# A nanobody at the strand of a PqqD family protein

A leucine on a β-strand lay at the centre of this binding site, with a histidine beside it, an arginine on a nearby strand and helices to one side. The target was a PqqD family protein of the HPr-rel-A system from Aquisalimonas, possibly a single domain of it, and the binder was a nanobody (VHH).

Target sequence: MNYRVVPESMVTAWAGNRLLVFLRDEESTHLLSPEAGLSLSVLVERAGFPLGAGDVARAWPGGAPPPHQGELLQLLEGLARAGIIEQCPRH

Starting nanobody: QVQLVESGGGLVQAGDSLRLSCAASGRLSSIDLMAWFRQAPGKEREFVAAIERSSPTTYYADSVRGRFTISKDNAKNTVNLRMNSLKSEDTAIYYCAAISSDGGVILLDRPANAYWGQGTQVTVSS

The predicted pose of the binder on its target:
């Protein structure tokens, strides 16, 4: 399973160690946990290119180790359930 | 389980200040944010302010930024809202909320994982 940001779907801003996400179409504001925010920042950097959880972990921003892959999958699926990212089946 | 009790509401004149307090008890270990929401007659409940439990970071709705201040006392598990320069449009029932994330995500407008107090009335007359 891969995940991507839909281009131009959102505005993001950091507030401390949490990422604020405004979804343009829904006009809704989400506040992310520190690790969910870092996960999204990796996907935003890729400008809509789909990544798997392993790719996100490999690109993890410096300072702390990435979450275990099972935990990272749960964070990415939480972002997808919130409509912040989309799931991209691998075929 | 988390219990929240609000106090400090009342009737004030426009331009006055008021301080709300929220006492929290129960299992707080999973709570990420303490927050205030409000609901005016005929309107949906709306976000006012939040503070993180484990850091000093705060969040404010645009309508109250610069007038309201959220603060906490972790030793007493209390959260306060100091409301300055009150306006008639601030008239509402104010609710304390204890919020945890859902898969690392909190929808600030309608948090999915929240405990709520019973509310305290604030009325601002002109």
């Amino acid at each position: 399973m891969n995940y991507r940001v839909v281009p131009e779907s959102m505005v993001t801003a950091w507030a401390g160690n949490r990422l604020l996400v405004f979804l343009r179409d829904e006009e809704s504001t989400h506040l992310l946990s520190p690790e969910a925010g870092l996960s999204l920042s990796v996907l935003v950097e890729r400008a809509g290119f789909p990544l798997g959880a392993g790719d996100v972990a490999r690109a993890w921003p410096g300072g702390a180790p990435p979450p275990h892959q099972g935990e990272l999958l749960q964070l990415l699926e939480g972002l997808a359930r919130a409509g912040i990212i989309e799931q991209c089946p691998r075929h | 389980q988390v219990q929240l009790v609000e106090s400090g509401g009342g009737l004030v004149q426009a331009g006055d200040s008021l301080r709300l307090s929220c006492a929290a008890s129960g299992r707080l270990s999973s709570i990420d944010l303490m927050a205030w929401f409000r609901q005016a007659p005929g309107k949906e409940r709306e976000f006012v302010a939040a503070i993180e439990r484990s850091s000093p970071t705060t969040y404010y709705a645009d309508s109250v930024r610069g007038r309201f201040t959220i603060s906490k006392d972790n030793a007493k598990n209390t959260v306060n809202l100091r409301m300055n320069s009150l306006k008639s449009e601030d008239t509402a029932i104010y609710y304390c909320a204890a919020i945890s994330s859902d898969g690392g995500v909190i929808l600030l407008d309608r948090p999915a994982n929240a405990y709520w107090g019973q509310g305290t009335q604030v009325t601002v007359s002109s």

Every structure and every conclusion about binding here came from computational prediction, not measurement. Residues are numbered sequentially along each chain, not by an antibody scheme.

In the starting model, the binder's CDR3 ran along the target strand, with Gly104, Ile106 and Leu108 forming backbone hydrogen bonds to target Ser33, Leu31 and Thr29, respectively. Between them, binder Val105 rested against target His30 and Leu32, and binder Leu107 against His30. The binder's Leu33, Tyr59 and Leu108 gathered around target Leu31, while its Glu52 formed a salt bridge with target Arg18.

Each variant carried a substitution in the incumbent, the best design so far, and was compared with it. The starting nanobody was the first incumbent.

## The target strand and its flanks

L107G in the binder was expected to lower affinity for the target sharply. Leu107, in CDR3, had lain against target His30, and with glycine there the complex could not be modelled reliably. Glycine removes the side chain and frees the backbone, which may have loosened the segment that paired with the target strand.

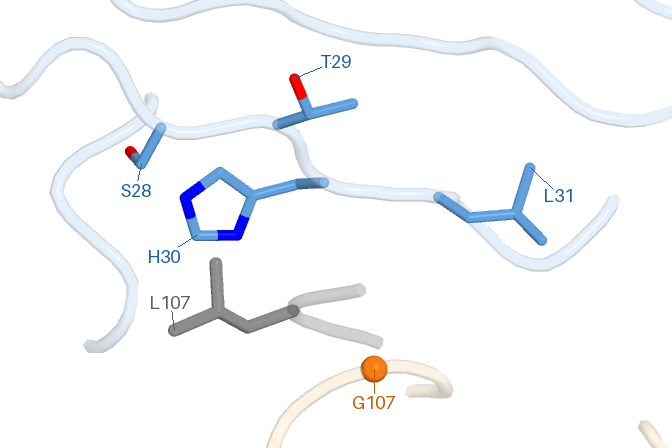
L107G laid onto the incumbent's pose near target Thr29, His30 and Leu31, with the old side chain in gray, the new residue in orange and the target in blue. Here and below, any dashes link polar atoms that lie close in one sampled model; the discussion ignores those that don't recur across predictions.

The Y59K change was predicted to hurt binding badly. In CDR2, Tyr59 had covered target Ala15 and Leu31, whereas the lysine variant found no dependable binding arrangement. A flexible, charged side chain was probably a poor replacement for a ring on this nonpolar patch, especially with the target's positive Arg18 nearby.

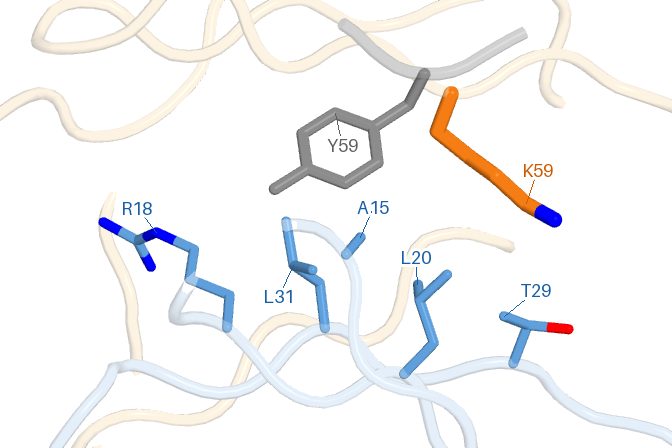
Y59K, with target Ala15, Arg18, Leu20 and Leu31.

Incorporating D32M greatly reduced predicted affinity. Asp32, in the binder's CDR1, had only grazed target Arg18, yet with methionine the placement of the nanobody became uncertain. So slight a contact did not account for a loss of this size.

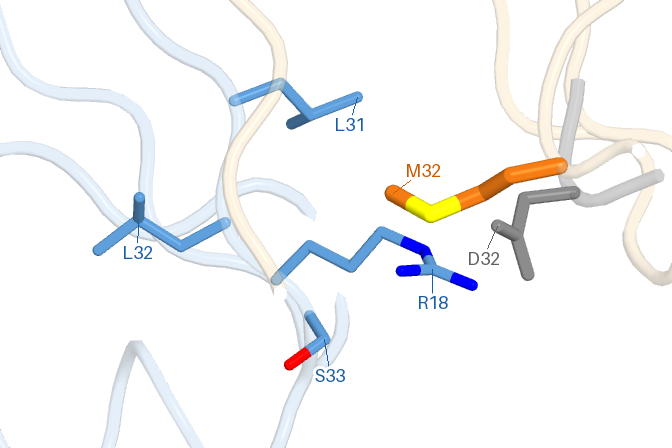
D32M, with target Arg18, Leu31, Leu32 and Ser33.

Carrying I106L, the binder was expected to attach much less firmly. Ile106 had joined the middle of the CDR3 pairing to target Leu31 through its backbone, and the leucine variant gave no trustworthy model of the complex. The two residues are isomers, but isoleucine branches at the β-carbon, which favors an extended backbone and may have helped hold this strand in shape.

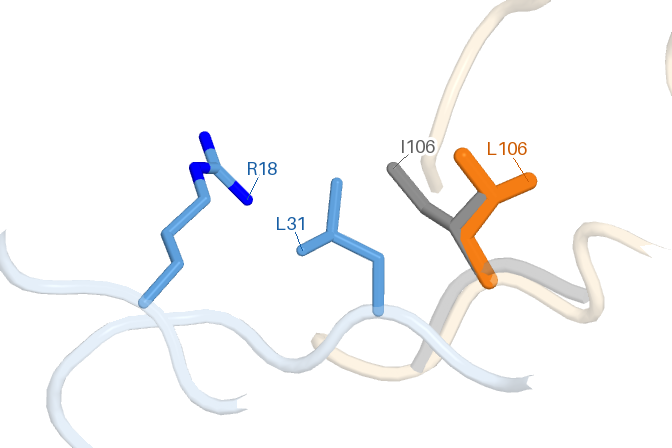
I106L, with target Arg18 and Leu31.

## Arg18 and the neighboring backbone pairing

The E52Y substitution markedly reduced computed affinity for the target. Glu52, in CDR2, had both lain against target Arg18 and paired with its charge. Tyrosine still touched Arg18 and also reached target Leu31, but it could not form the salt bridge. The added surface apparently did not make up for the missing charge.

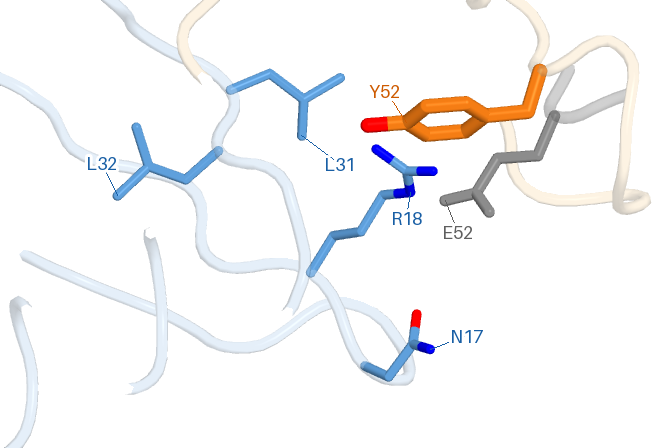
E52Y, with target Asn17, Arg18, Leu31 and Leu32.

The D32N variant seemed, in the models, to bind about as strongly as the incumbent, and it was not kept. Asparagine made no lasting contact with the target, giving up the aspartate's faint touch on Arg18. Set beside the methionine result, this suggested that binder position 32 needed a short polar side chain more than a negative charge.

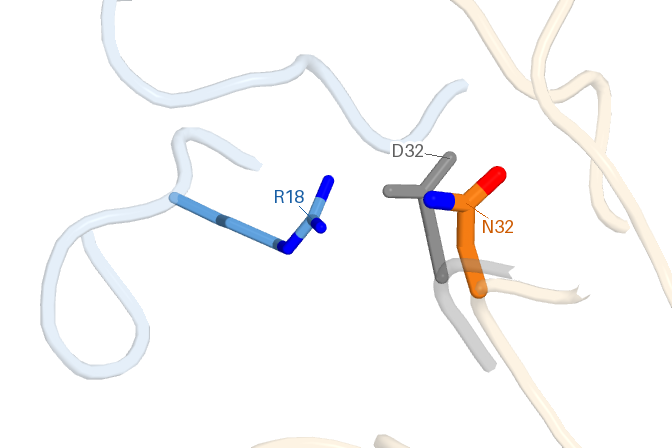
D32N, with target Arg18.

I106R in the binder was expected to weaken binding severely. Where Ile106 had held a backbone hydrogen bond to target Leu31, arginine left the complex without a credible arrangement. Like leucine, arginine lacks a β-branch, and it also may have suffered from bringing a positive charge to the Arg18 side of the strand.

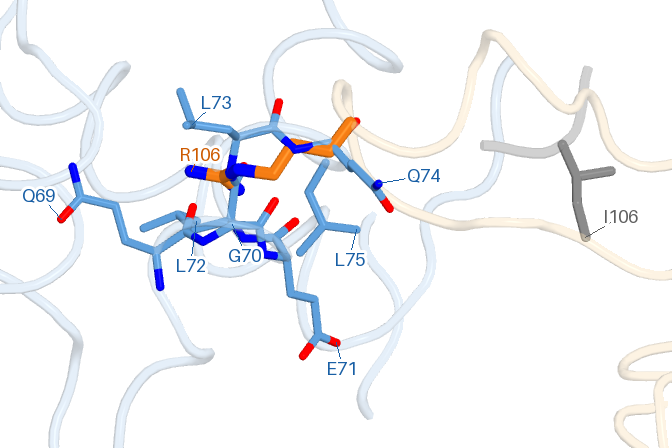
I106R laid onto the incumbent's pose, with the target stretch from Gln69 to Leu75.

## CDR1 against Leu31

The L33Y change was predicted to hurt binding. Tyrosine kept the contact that the binder's Leu33 had made with target Leu31, but binder Tyr59 lost its contact with target Ala15. The larger ring may have crowded the group of side chains around Leu31.

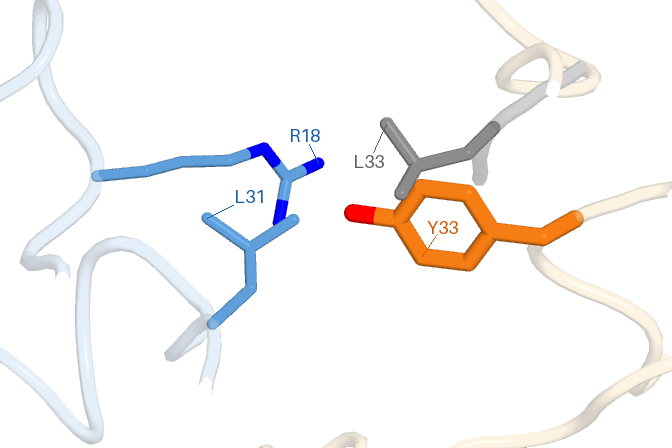
L33Y, with target Arg18 and Leu31.

Incorporating L33A cut predicted affinity steeply. With alanine in place of the leucine that had met target Leu31, no convincing complex emerged. A methyl group was probably too short to reach across, leaving a gap in the hydrophobic contact.

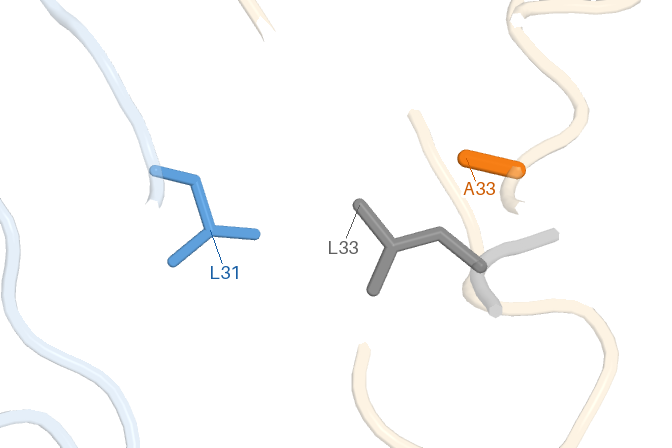
L33A, with target Leu31.

Carrying L33Q, the binder was expected to hold the target far less firmly. Glutamine is close to leucine in size, yet it only brushed target Leu31, and its amide would gain little from a hydrocarbon partner. Together, these variants suggested that binder position 33 needed both moderate size and nonpolar character.

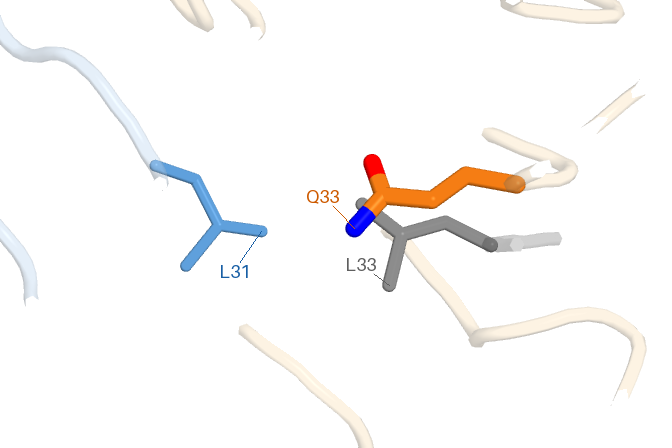
L33Q, with target Leu31.

## CDR2 and the CDR3 strand

The R53W substitution greatly enhanced predicted affinity for the target, and this variant became the incumbent. Neither arginine nor tryptophan at this CDR2 position made a persistent contact with the target, so direct contacts did not explain the gain. Tryptophan may have steadied the binder's loops, or removing a positive charge may have eased the approach to target Arg18.

The new incumbent's model also showed contacts elsewhere. Binder Asp32 and Asp102 formed salt bridges with target Arg18 and Arg81, respectively, and binder Val105 reached Leu79 on a target helix. The variants that followed all carried Trp53.

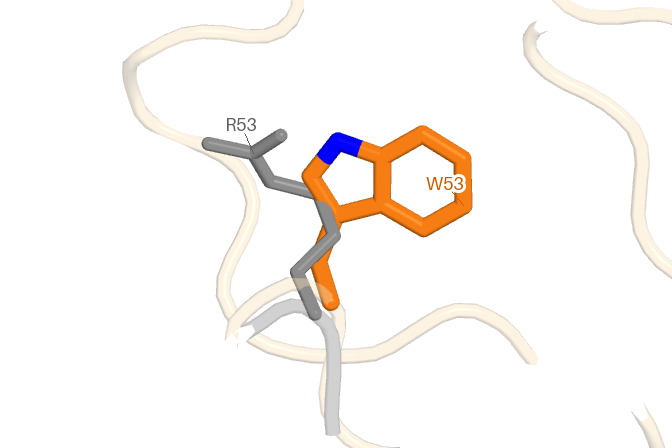
R53W, with no target residue close enough to be drawn.

Tried on this background, the I106L variant appeared in the predictions to bind far less strongly than the incumbent. Leucine preserved the backbone hydrogen bond to target Leu31, but the salt bridge from binder Asp102 to target Arg81 disappeared. This fitted the idea that isoleucine shaped CDR3, with effects beyond its own contact.

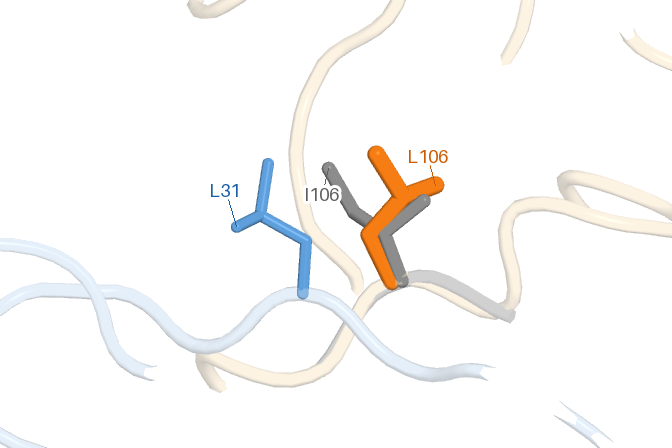
I106L, with target Leu31.

G104R in the binder was expected to lower affinity drastically. Gly104 had made a backbone hydrogen bond to target Ser33, where the strand gave way to a loop and helix. With arginine, the nanobody could not be placed with any certainty, perhaps because this corner had no room for a long side chain.

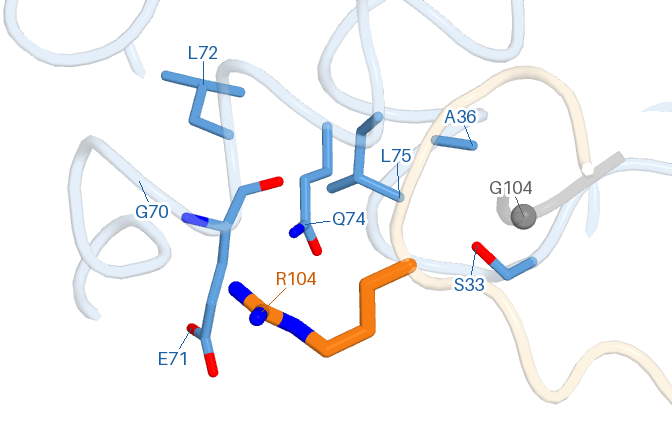
G104R laid onto the incumbent's pose, with target Ser33, Ala36, Leu72 and Leu75.

The E52D change was computed to be roughly neutral for binding, so Glu52 stayed. The shorter aspartate no longer lay against target Arg18 but kept the salt bridge. Tyrosine had done the reverse and fared far worse, which suggested that charge mattered more here than surface contact.

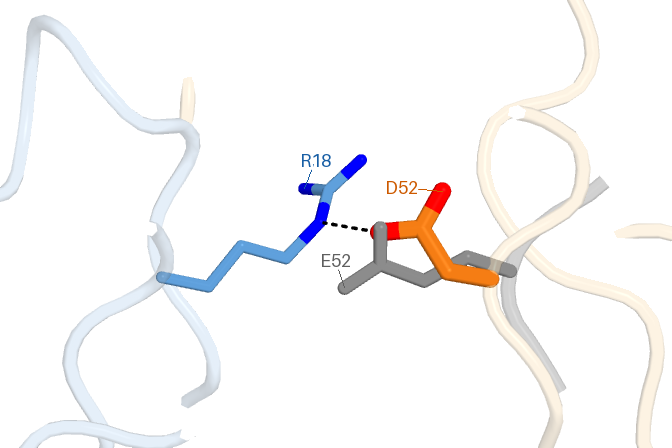
E52D, with target Arg18.

## The helices, His30 and Leu31

Incorporating V105Y reduced predicted affinity by a wide margin. The binder's Val105 had nestled among target His30, Leu32 and Leu79. Tyrosine kept the first two but exchanged Leu79 for Ala82. Binder Gly104 gained a further hydrogen bond to target Ser33, while the bridge from binder Asp102 to target Arg81 was lost. The ring was probably too large for the space between strand and helix, and shifted the loop.

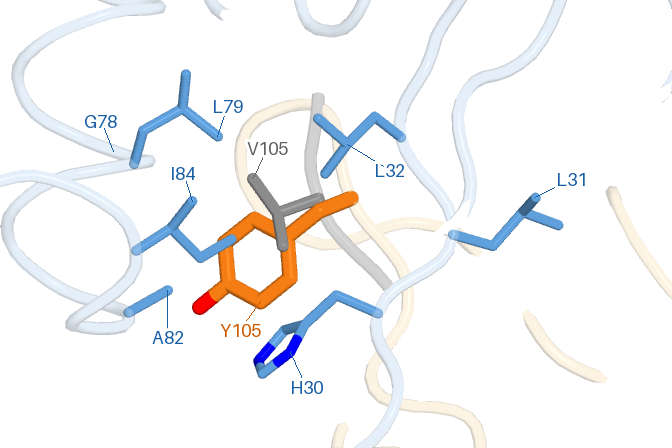
V105Y, with target His30, Leu32, Leu79 and Ala82.

Carrying G104S, the binder was expected to attach less firmly. Serine retained the backbone hydrogen bond to target Ser33, but binder Asp102 parted from target Arg81 and binder Val105 from target Leu79. Even a small side chain seemed to push CDR3 off the helix, though at less cost than arginine. Tight space, or a backbone shape best suited to glycine, would fit both results.

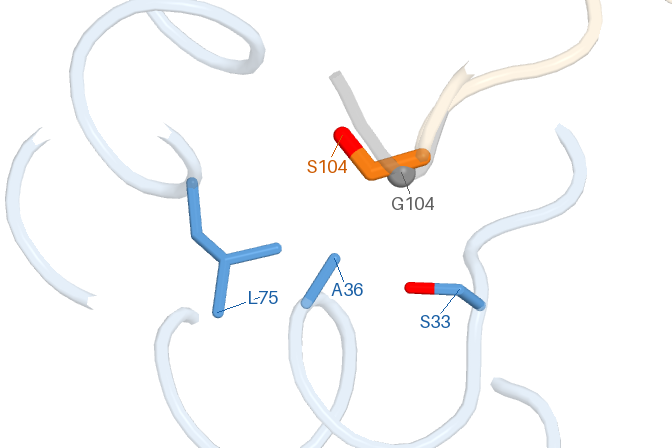
G104S, with target Ser33, Ala36 and Leu75.

The L107N substitution enhanced modelled affinity for the target and was carried forward into a new incumbent. Asparagine stayed against target His30, as leucine had, and added a hydrogen bond to it. Binder Leu108 also settled onto target Thr29, although binder Asp32 lost its bridge to target Arg18 and binder Tyr59 left target Ala15. With the glycine result, this suggested that position 107 needed a side chain to meet His30, and that a polar one suited the imidazole ring better.

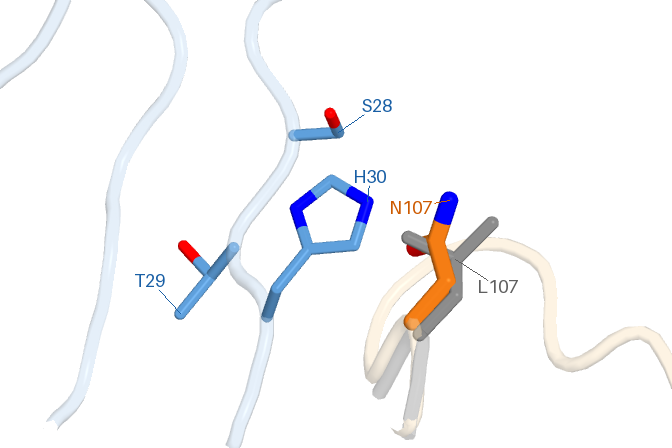
L107N, with target Ser28, Thr29 and His30.

With Trp53 and Asn107 in place, the L33Y variant was predicted to bind much less strongly than the incumbent. Tyrosine touched target Leu31, as leucine had, and gained a hydrogen bond to target Arg18. The contacts alone gave no reason for the loss, though excess bulk beside Leu31 would fit both tyrosine variants.

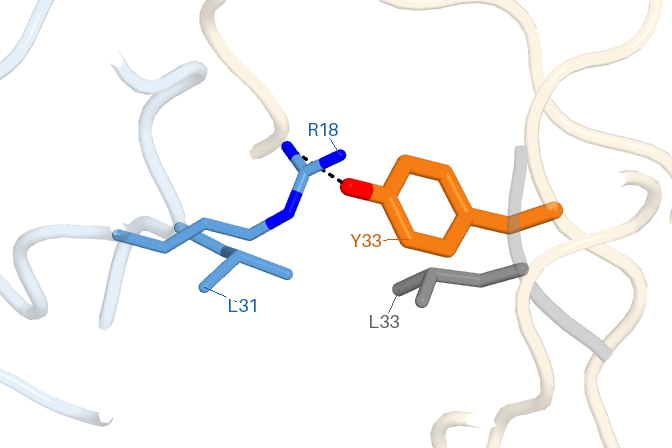
L33Y, with target Arg18 and Leu31.

## What the target asked of a binder

The best design carried R53W/L107N. It was predicted to bind far better than the starting nanobody, and its interface was modelled with confidence.

Final nanobody: QVQLVESGGGLVQAGDSLRLSCAASGRLSSIDLMAWFRQAPGKEREFVAAIEWSSPTTYYADSVRGRFTISKDNAKNTVNLRMNSLKSEDTAIYYCAAISSDGGVINLDRPANAYWGQGTQVTVSS

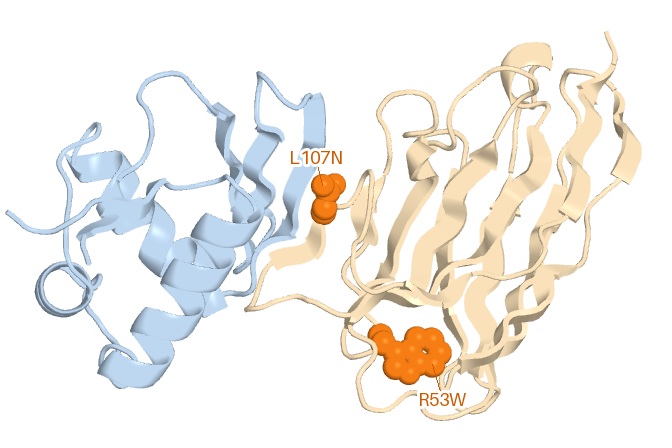
The whole final complex, with the target in pale blue, the binder in pale orange and the side chains that differ from the start as orange spheres.

The predictions favored a CDR3 that paired with the target strand through the backbones of Gly104, Ile106 and Leu108, with binder Asp109 also hydrogen bonding to the backbone of target Thr29. Along that stretch of the binder, they preferred glycine at 104, compact valine at 105 against target His30, Leu79 and Ala82, β-branched isoleucine at 106, and asparagine at 107 as a partner for His30. Several weaker variants lost the salt bridge from binder Asp102 to target Arg81, so it appeared worth preserving.

Around target Leu31, the models favored the binder's mid-sized, nonpolar Leu33 and aromatic Tyr59, alongside Leu108. Target Arg18 called for an acid of either length at binder position 52. Binder position 32 accepted aspartate or asparagine, and position 53 did much better with tryptophan than arginine despite making no steady contact.

The changes to avoid, by these predictions, were positive side chains at binder positions 59, 104 and 106, tyrosine at 33, 52 or 105, methionine at 32, and a small or polar residue at 33. Glycine at 107 was also costly, as were even the modest changes to serine at 104 and leucine at 106.